The chemical problem at this site on a DinB family protein from Paenibacillaceae is one of mixed polarity. Its helices present valine, tyrosine and proline among aspartates and histidines, while an adjoining loop sets a leucine among amides and charged side chains. A binder has to cover nonpolar surface while leaving the polar groups with partners or access to water.

Target sequence: MDEIYFLRHYLSSLRYRCSKAILNAPSNYPNYELGNGVRTPIEILAHMSDVIRYAQSVFDNQVQLKKESGNWNDEVQTFFNELHNLDNLMKSNGIPNKDRIIEKLIQGPLSDAMTHVGQLSMIRRMAGDSIPGENFFIAEVKVE

Starting minibinder, 64 residues: NKWENVFTPEVLETPEAQEAHDRFEALHERLEAESGGDLSDDHDAQLEAAYDETMDIIGAQMFS

Co-folded model of the target and the binder:
């Protein structure tokens, strides 16, 4: 099995699940506050972009790790664009010859981003606009 | 230059990250001077290790 393919499939799964969590969100969602230091959805999505750029830096040390924040629509576009950028780096640069780099990518930024997709889904329900359930096992997730 | 501007101030938010970055920049400056701007493979290996150390510290700040 191709290690690059598995990583790229995971990125596609992340893209798919994040899109389901946040598409067509109501106006009270992006800044929905839970209190107790919990990030709002827009802060979570900005953080997810930061961790994806951290993953990009494994392939290209010229990646800017922090970028200016925008409104909700800007942050949505940024996150999906950063996933696209990481996918392209994986395709074009291949896996760096560094100790345990595949494991580090999976256990670090990729898993961190996926846990945050779960938070986005939870907060959507708390904001009163839960998404329909889906059997992700059979979802049509494609590597492109 | 492969090693120029690889870190920006926004990511150096703790004394530990700043110190690691300072070590990286000092190393880069020294190796550039020693090589006349033509870094050897050994120089690149040293810079990569220092880069990785700084990124590990930044990651500790970021993943929370």
């Amino acid at each position: 099995m191709d290690e690059i393919y598995f990583l790229r499939h995971y990125l596609s799964s992340l893209r798919y699940r994040c899109s389901k969590a946040i598409l067509n969100a109501p106006s009270n969602y992006p800044n929905y506050e839970l209190g107790n230091g919990v990030r709002t959805p827009i802060e979570i999505l900005a953080h997810m972009s930061d961790v994806i750029r951290y993953a990009q830096s494994v392939f290209d040390n010229q990646v800017q790790l922090k970028k200016e924040s925008g409104n909700w629509n800007d942050e949505v576009q940024t996150f999906f664009n950063e996933l696209h950028n990481l996918d392209n780096l994986m395709k074009s640069n291949g896996i760096p010859n560094k100790d345990r780099i595949i494991e580090k990518l999976i256990q670090g930024p990729l898993s961190d981003a996926m846990t945050h997709v779960g938070q986005l889904s939870m907060i959507r329900r708390m904001a009163g606009d839960s998404i329909p359930g889906e059997n992700f096992f059979i979802a049509e997730v494609k590597v492109e | 230059n492969k090693w120029e501007n690889v870190f920006t101030p926004e990511v150096l938010e703790t004394p530990e990250a700043q110190e690691a970055h300072d070590r990286f920049e000092a190393l880069h400056e020294r190796l550039e001077a020693e090589s006349g701007g033509d870094l050897s493979d050994d120089h690149d290996a040293q810079l990569e290790a220092a880069y990785d150390e700084t990124m590990d510290i930044i990651g500790a700040q970021m993943f929370s």

All complexes here are computer models, and the binding outcomes drawn from them are predicted rather than measured. A script chooses the mutations and applies them to the best design so far, called the template. Mutations always refer to the binder.

At the start, binder M62 and F63, in the C-terminal loop, lie against target V51 and Y54, with M62 also reaching target D50 and F63 reaching target P109 and D112. In the binder's second helix, M55 meets target Y54 and L65, Y51 meets target N61, and E48 and D52 form salt bridges with target K98. In the N-terminal loop, binder K2, E4 and V6 engage target N61 and Q62 between them, while binder E10 and V11 sit by target L65 and K66.

In the N1S+T8P+E25M+S64G mutant, the binder's predicted hold on the target is stronger. Binder S64 only grazes target R39, whereas G64 makes backbone hydrogen bonds to target R39 and D112. Binder P8 rests against target L65 and K66, where T8 has no stable contact, and positions 1 and 25 lack a steady partner before and after. Elsewhere, binder W3 replaces V6 against target N61, and binder F63 adds target G108. Glycine may let the terminus turn toward its partners, and proline may stiffen the loop, but no single mutation can be credited. This mutant becomes the template.

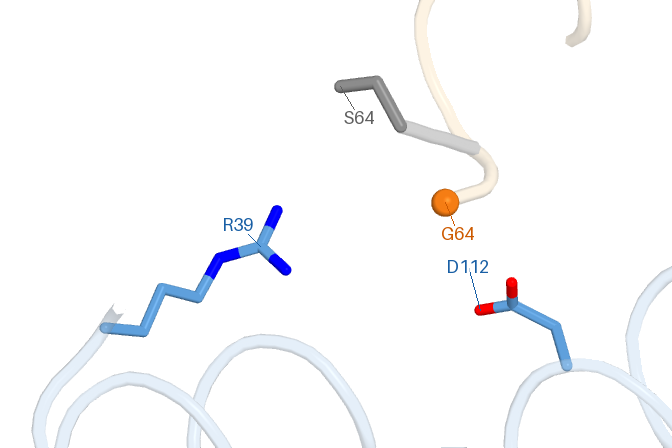
S64G beside target R39 and D112, with the old side chain in gray, the new residue in orange and target residues in blue. Only one of the repeated predictions is pictured each time, with dashes for its possible hydrogen bonds; the text counts only contacts that most of the models share.

As for F63W, predicted binding suffers greatly. Binder F63 contacts target V51, Y54, G108, P109 and D112, but with tryptophan the binder cannot be placed reliably. The larger indole plausibly does not fit a helical surface that accommodates a phenyl ring. The template keeps F63.

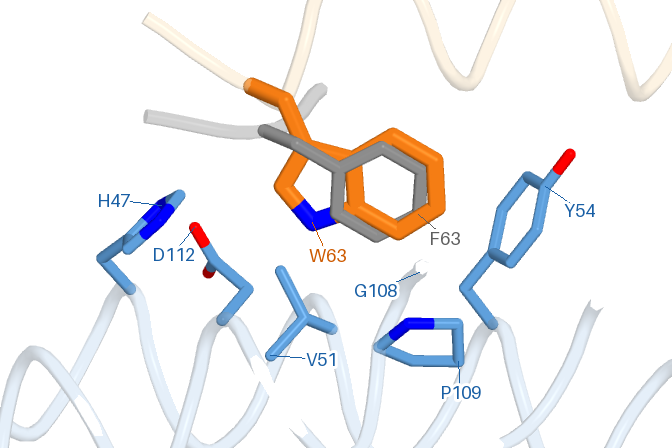
F63W with target H47, V51, Y54, G108, P109 and D112.

The computed result for E13Q is a probable gain in affinity. Neither residue at this loop position makes lasting contact with the target, so the contacts do not explain the gain. Removing a negative charge from an acidic binder might help indirectly. Q13 is carried forward.

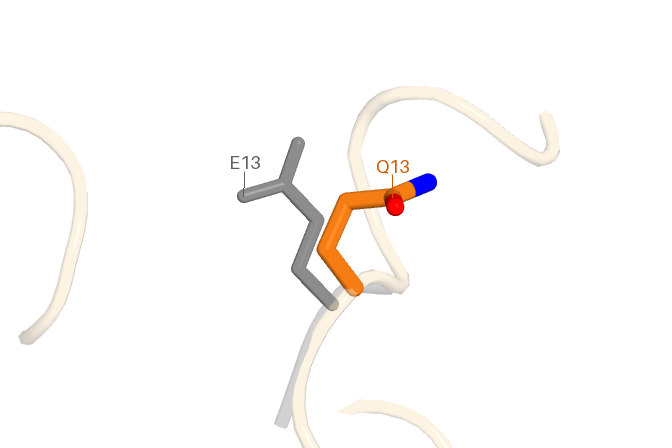
E13Q, with no target residue near enough to be drawn.

In the models, P8M appears to compromise binding severely. Binder P8 contacts target L65 in the current template, and methionine spreads across target Q64, L65 and K66. Nearby, binder K2 and W3 lose their packing against target Q62 and N61, although binder V6 and E48 gain contacts. The wider reach may not repay the loss of proline's backbone restraint. P8 stays.

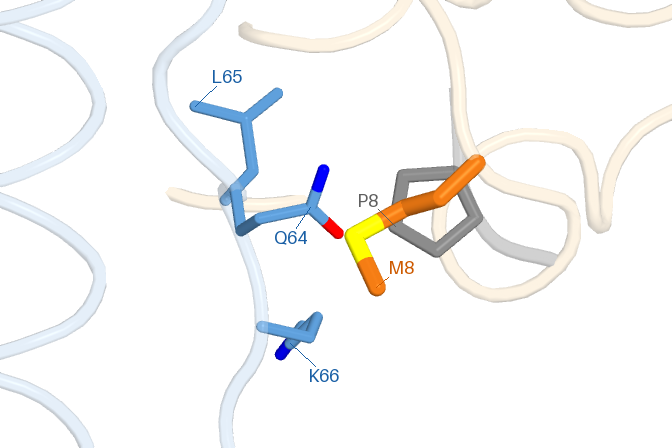
P8M with target Q64, L65 and K66.

With K2E, the binder is predicted to hold the target less firmly. Binder K2 lies against target Q62 and makes a backbone hydrogen bond to it, whereas glutamate only brushes it. Binder V6 and E48 gain hydrogen bonds, but P8 loses its contact with target L65. The charge reversal seems to shift an already acidic loop into a less favorable arrangement, and the mutation is dropped.

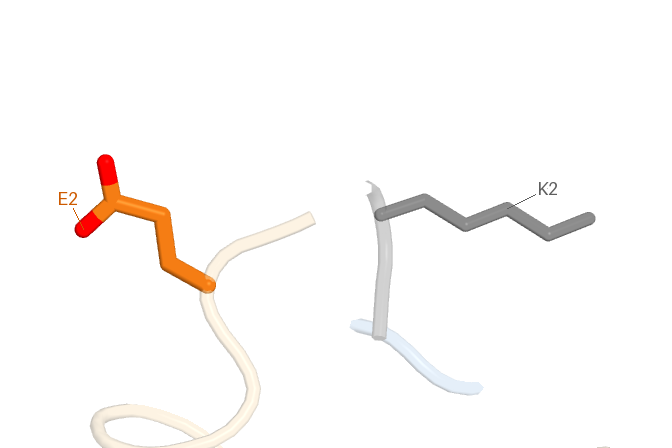
K2E, with the old binder overlaid on the new pose and no target residue close enough to show.

Following E4D+V6P+P8E+M25E, the modelled complex shows greatly impaired binding. Binder E8 keeps proline's contact with target L65, adds target Q64, and hydrogen bonds to the backbone of target L65 and K66. Binder D4 and P6 make only marginal contact, and position 25, in the first helix, still has no steady partner. Binder K2 and W3 again lose packing. Moving the proline from position 8 to 6 may reshape the loop, though the mutations cannot be separated. The template is unchanged.

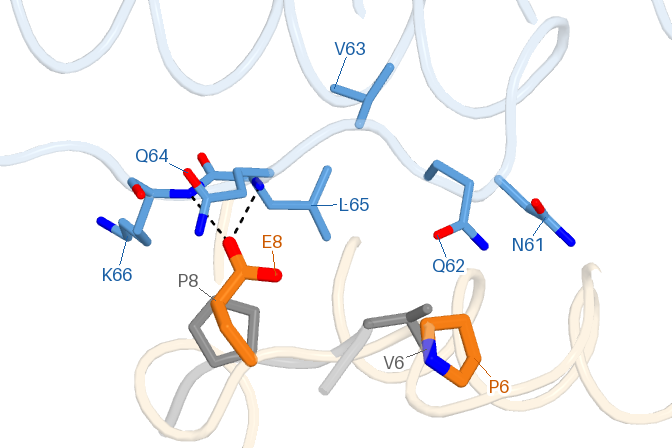
P8E and V6P alongside target residues N61 through K66.

In the Y51H mutant, the binder's computed hold is much weaker. Binder Y51, in the second helix, lies across target S57 and N61. Histidine retains N61 and hydrogen bonds to its backbone but gives up S57, and binder K2 loses its hydrogen bond to target Q62. The coverage of the larger ring is apparently worth more than the new polar contact. Y51 is retained.

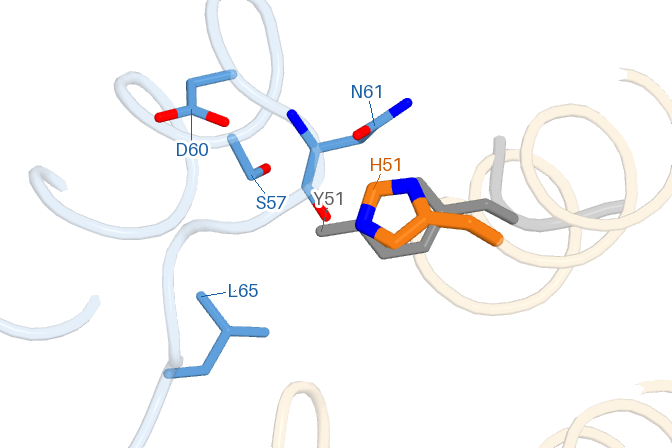
Y51H with target S57, D60, N61 and L65.

In the case of F63K, predicted binding suffers heavily. The phenyl ring's contacts around target V51, Y54 and P109 give way to a complex with no dependable arrangement. Lysine could in principle pair with target D112, but it probably covers the nonpolar surface poorly and is costly to bury. The mutant is set aside.

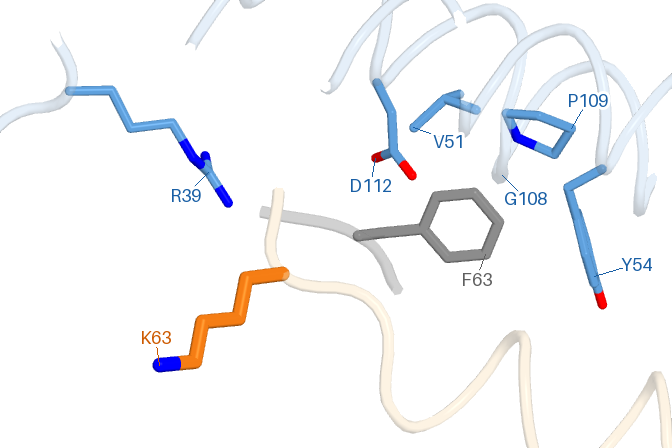
F63K with target R39, V51, Y54, G108, P109 and D112.

The prediction for Y51E is a probable large loss in affinity. Tyrosine's contacts with target S57 and N61 have no clear replacement, because the binder's placement becomes uncertain. Glutamate lacks an aromatic face and may also be repelled by nearby target D60. The template stands.

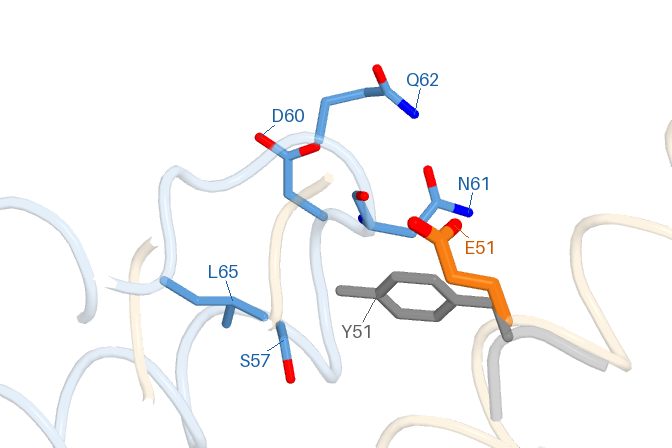
Y51E laid onto the earlier design's pose, with target S57, D60, N61, Q62 and L65.

By the calculations, P8E+E48M+Y51F+D56L appears to compromise binding badly. Binder E8 again adds hydrogen bonds to the backbone of target L65 and K66. Binder F51 keeps target N61 but loses S57, which suggests that the tyrosine hydroxyl helps the ring span both. In the same helix, binder M48 and L56 only skim target K98 and Y54, much like their predecessors. Positions 8 and 51 are the likely causes, given the single mutants at each, but neither is isolated here. Nothing is carried forward.

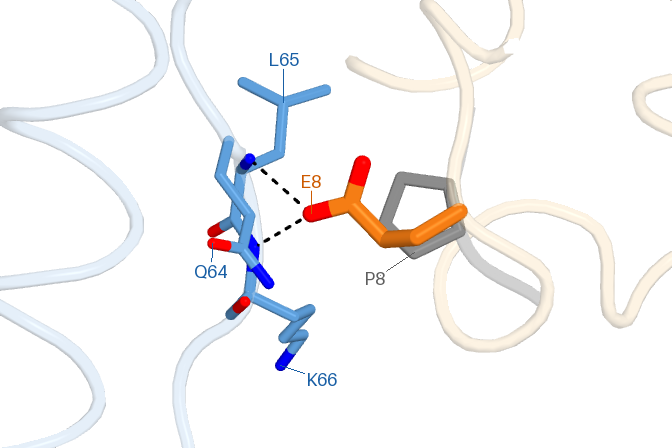
P8E with target Q64, L65 and K66.

With K2D+F7I+M55L+D56R, the binder is expected to hold the target far less firmly. Binder D2 keeps the backbone hydrogen bond to target Q62 without lysine's packing, and binder I7 loses the light contact that F7 makes with target L65. In the second helix, L55 preserves methionine's contacts and adds target S57, while R56 remains peripheral to target Y54. These modest shifts do not readily account for so large a loss. The mutant is discarded.

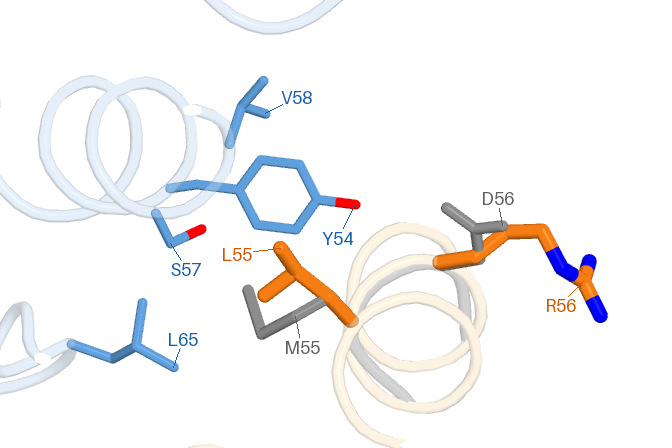
M55L and D56R with target Y54, S57, V58 and L65.

Following E10L+E48T+Y51F+D56E, the complex shows sharply impaired binding in the prediction. In the template, binder E10 lies against target K66 and binder Y51 against target S57 and N61, while binder E48 and D56 make only slight contact. The mutant has no trustworthy bound geometry to compare. Removing acids near target K66 and K98 could contribute, as could losing the tyrosine hydroxyl. The template is kept.

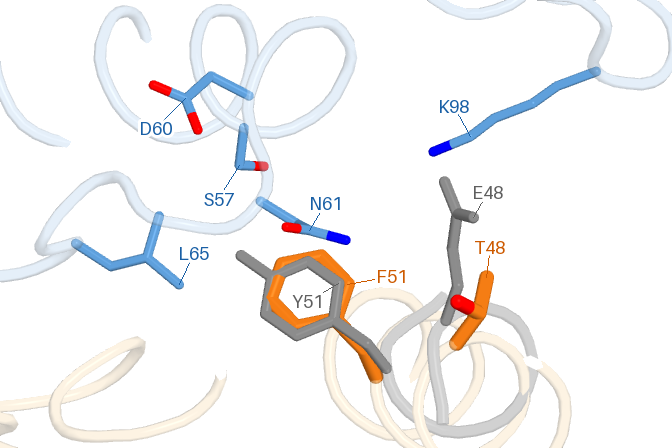
Y51F and E48T with target S57, D60, N61, L65 and K98.

In the P8V mutant, the modelled hold on the target is far weaker. Proline's contact with target L65 becomes a glancing approach to target Q64, L65 and K66, and binder K2 and W3 lose packing as they do with P8M. Valine is nonpolar and close to proline in size, so the result points to the ring's control of backbone shape. Proline remains.

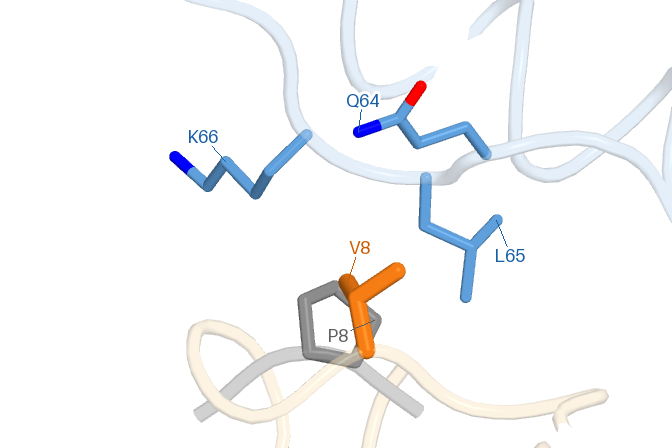
P8V with target Q64, L65 and K66.

For F7W, computed binding suffers markedly. Both rings at this loop position contact target L65 only lightly. With tryptophan, binder P8 comes away from target L65 and binder K2 loses packing against target Q62, although binder V11 gains target K66. The extra bulk probably displaces the loop, and F7 is kept.

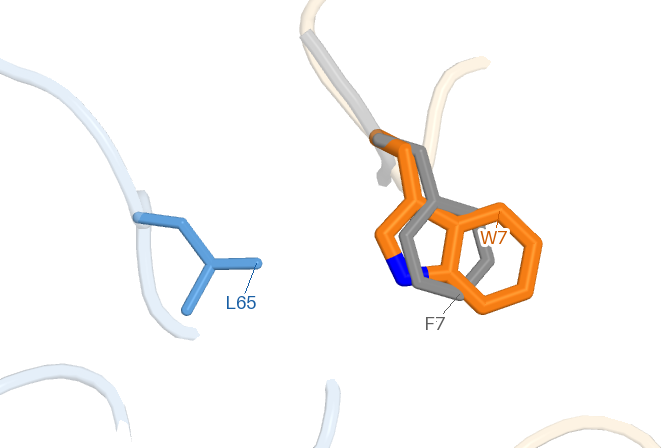
F7W with target L65.

The modelled result for P8L is a probable large drop in affinity. Leucine settles against target Q64 instead of L65, and binder K2 once more loses packing against target Q62. New contacts from binder E48 and I58 do not compensate. Together with methionine and valine, leucine suggests that hydrophobicity cannot substitute for proline's geometry. The template does not change.

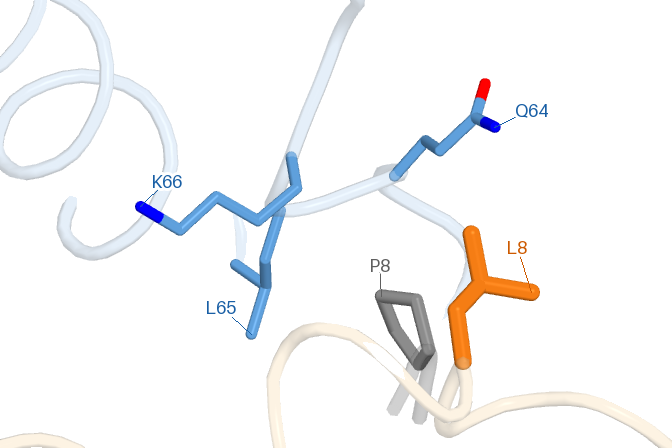
P8L with target Q64, L65 and K66.

According to the models, V6L appears to boost binding. Leucine, like valine, sits at the fringe of target N61, Q62 and L65, so its contacts do not explain the gain. Binder K2 loses its packing against target Q62 here too, which argues that this loss alone does not explain the earlier declines. L6 enters the template.

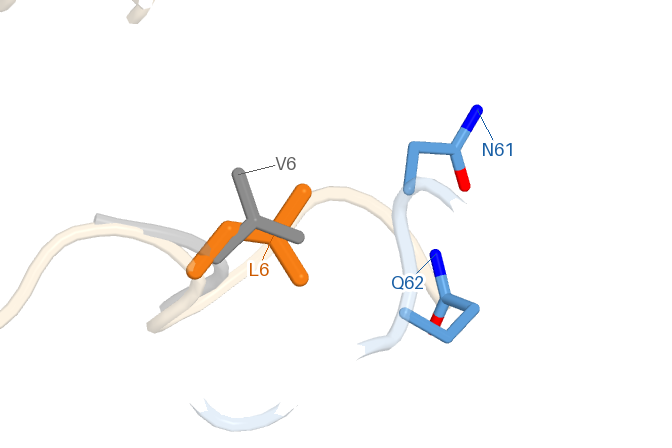
V6L with target N61 and Q62.

With L6Y+F7Q+Y51N+F63Y, the binder is predicted to hold the target much less firmly. In the template, binder L6 is peripheral, F7 now rests against target L65, Y51 spans target S57 and N61, and F63 covers the patch around target P109. No reliable placement emerges for the mutant. All three aromatic contacts become more polar at once, a plausible cause, but the effect of any one mutation is unknown. None is adopted.

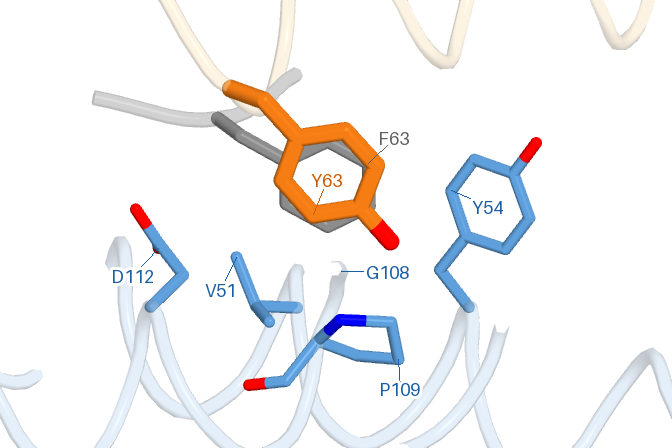
F63Y with target V51, Y54, G108, P109 and D112.

Following I57K, the computed complex shows improved binding. Neither isoleucine nor lysine at this position in the second helix has a persistent target partner, so the contacts offer no explanation. Lysine may suit solvent exposure or pair with the binder's own acidic residues. The mutation is kept.

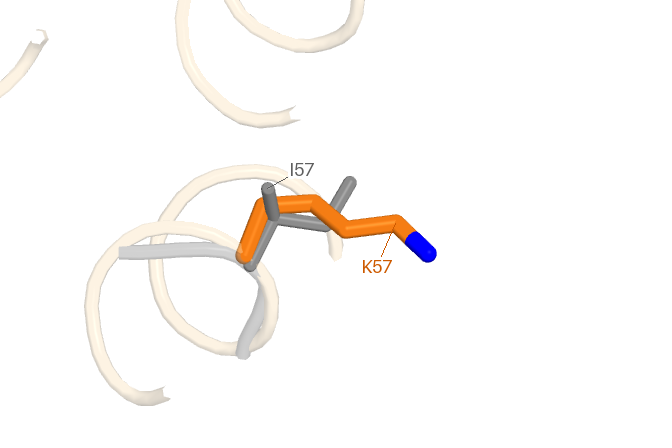
I57K, with no target residue within drawing distance.

The best design overall is this last mutant, which carries N1S+V6L+T8P+E13Q+E25M+I57K+S64G. It is predicted to bind far better than the starting design, and its interface is modelled with confidence.

Final sequence: SKWENLFPPEVLQTPEAQEAHDRFMALHERLEAESGGDLSDDHDAQLEAAYDETMDKIGAQMFG

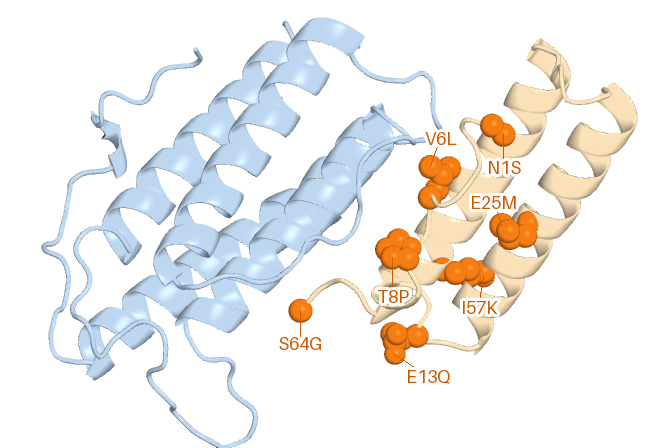
The whole final complex, with the target in pale blue, the binder in pale orange and side chains that differ from the start as orange spheres.

The predictions favor a binder built around two aromatic residues. Position 63 calls for phenylalanine against target V51, Y54, G108, P109 and D112, with both tryptophan and lysine strongly disfavored. Position 51 calls for tyrosine across target S57 and N61, where histidine and glutamate do poorly. Around them, nonpolar binder M55, I58 and M62 cover target Y54, acidic binder E48 and D52 pair with target K98, and binder G64 makes backbone hydrogen bonds to target R39, H47 and D112, although no single mutant tests these supporting positions.

In the binder's N-terminal loop, the predictions favor lysine over glutamate at 2, leucine over valine at 6, phenylalanine over tryptophan at 7, and proline at 8. That proline is not among the final design's steady contacts, consistent with a role in shaping the loop so that binder W3, F7, E10 and V11 meet target N61, L65 and K66. Outside the interface, Q13 and K57 are each favored, possibly because they make the binder less negative. The changes to avoid are replacing the proline, enlarging the phenyl rings, putting charge at position 51 or 63, and trading aromatic coverage for an added hydrogen bond.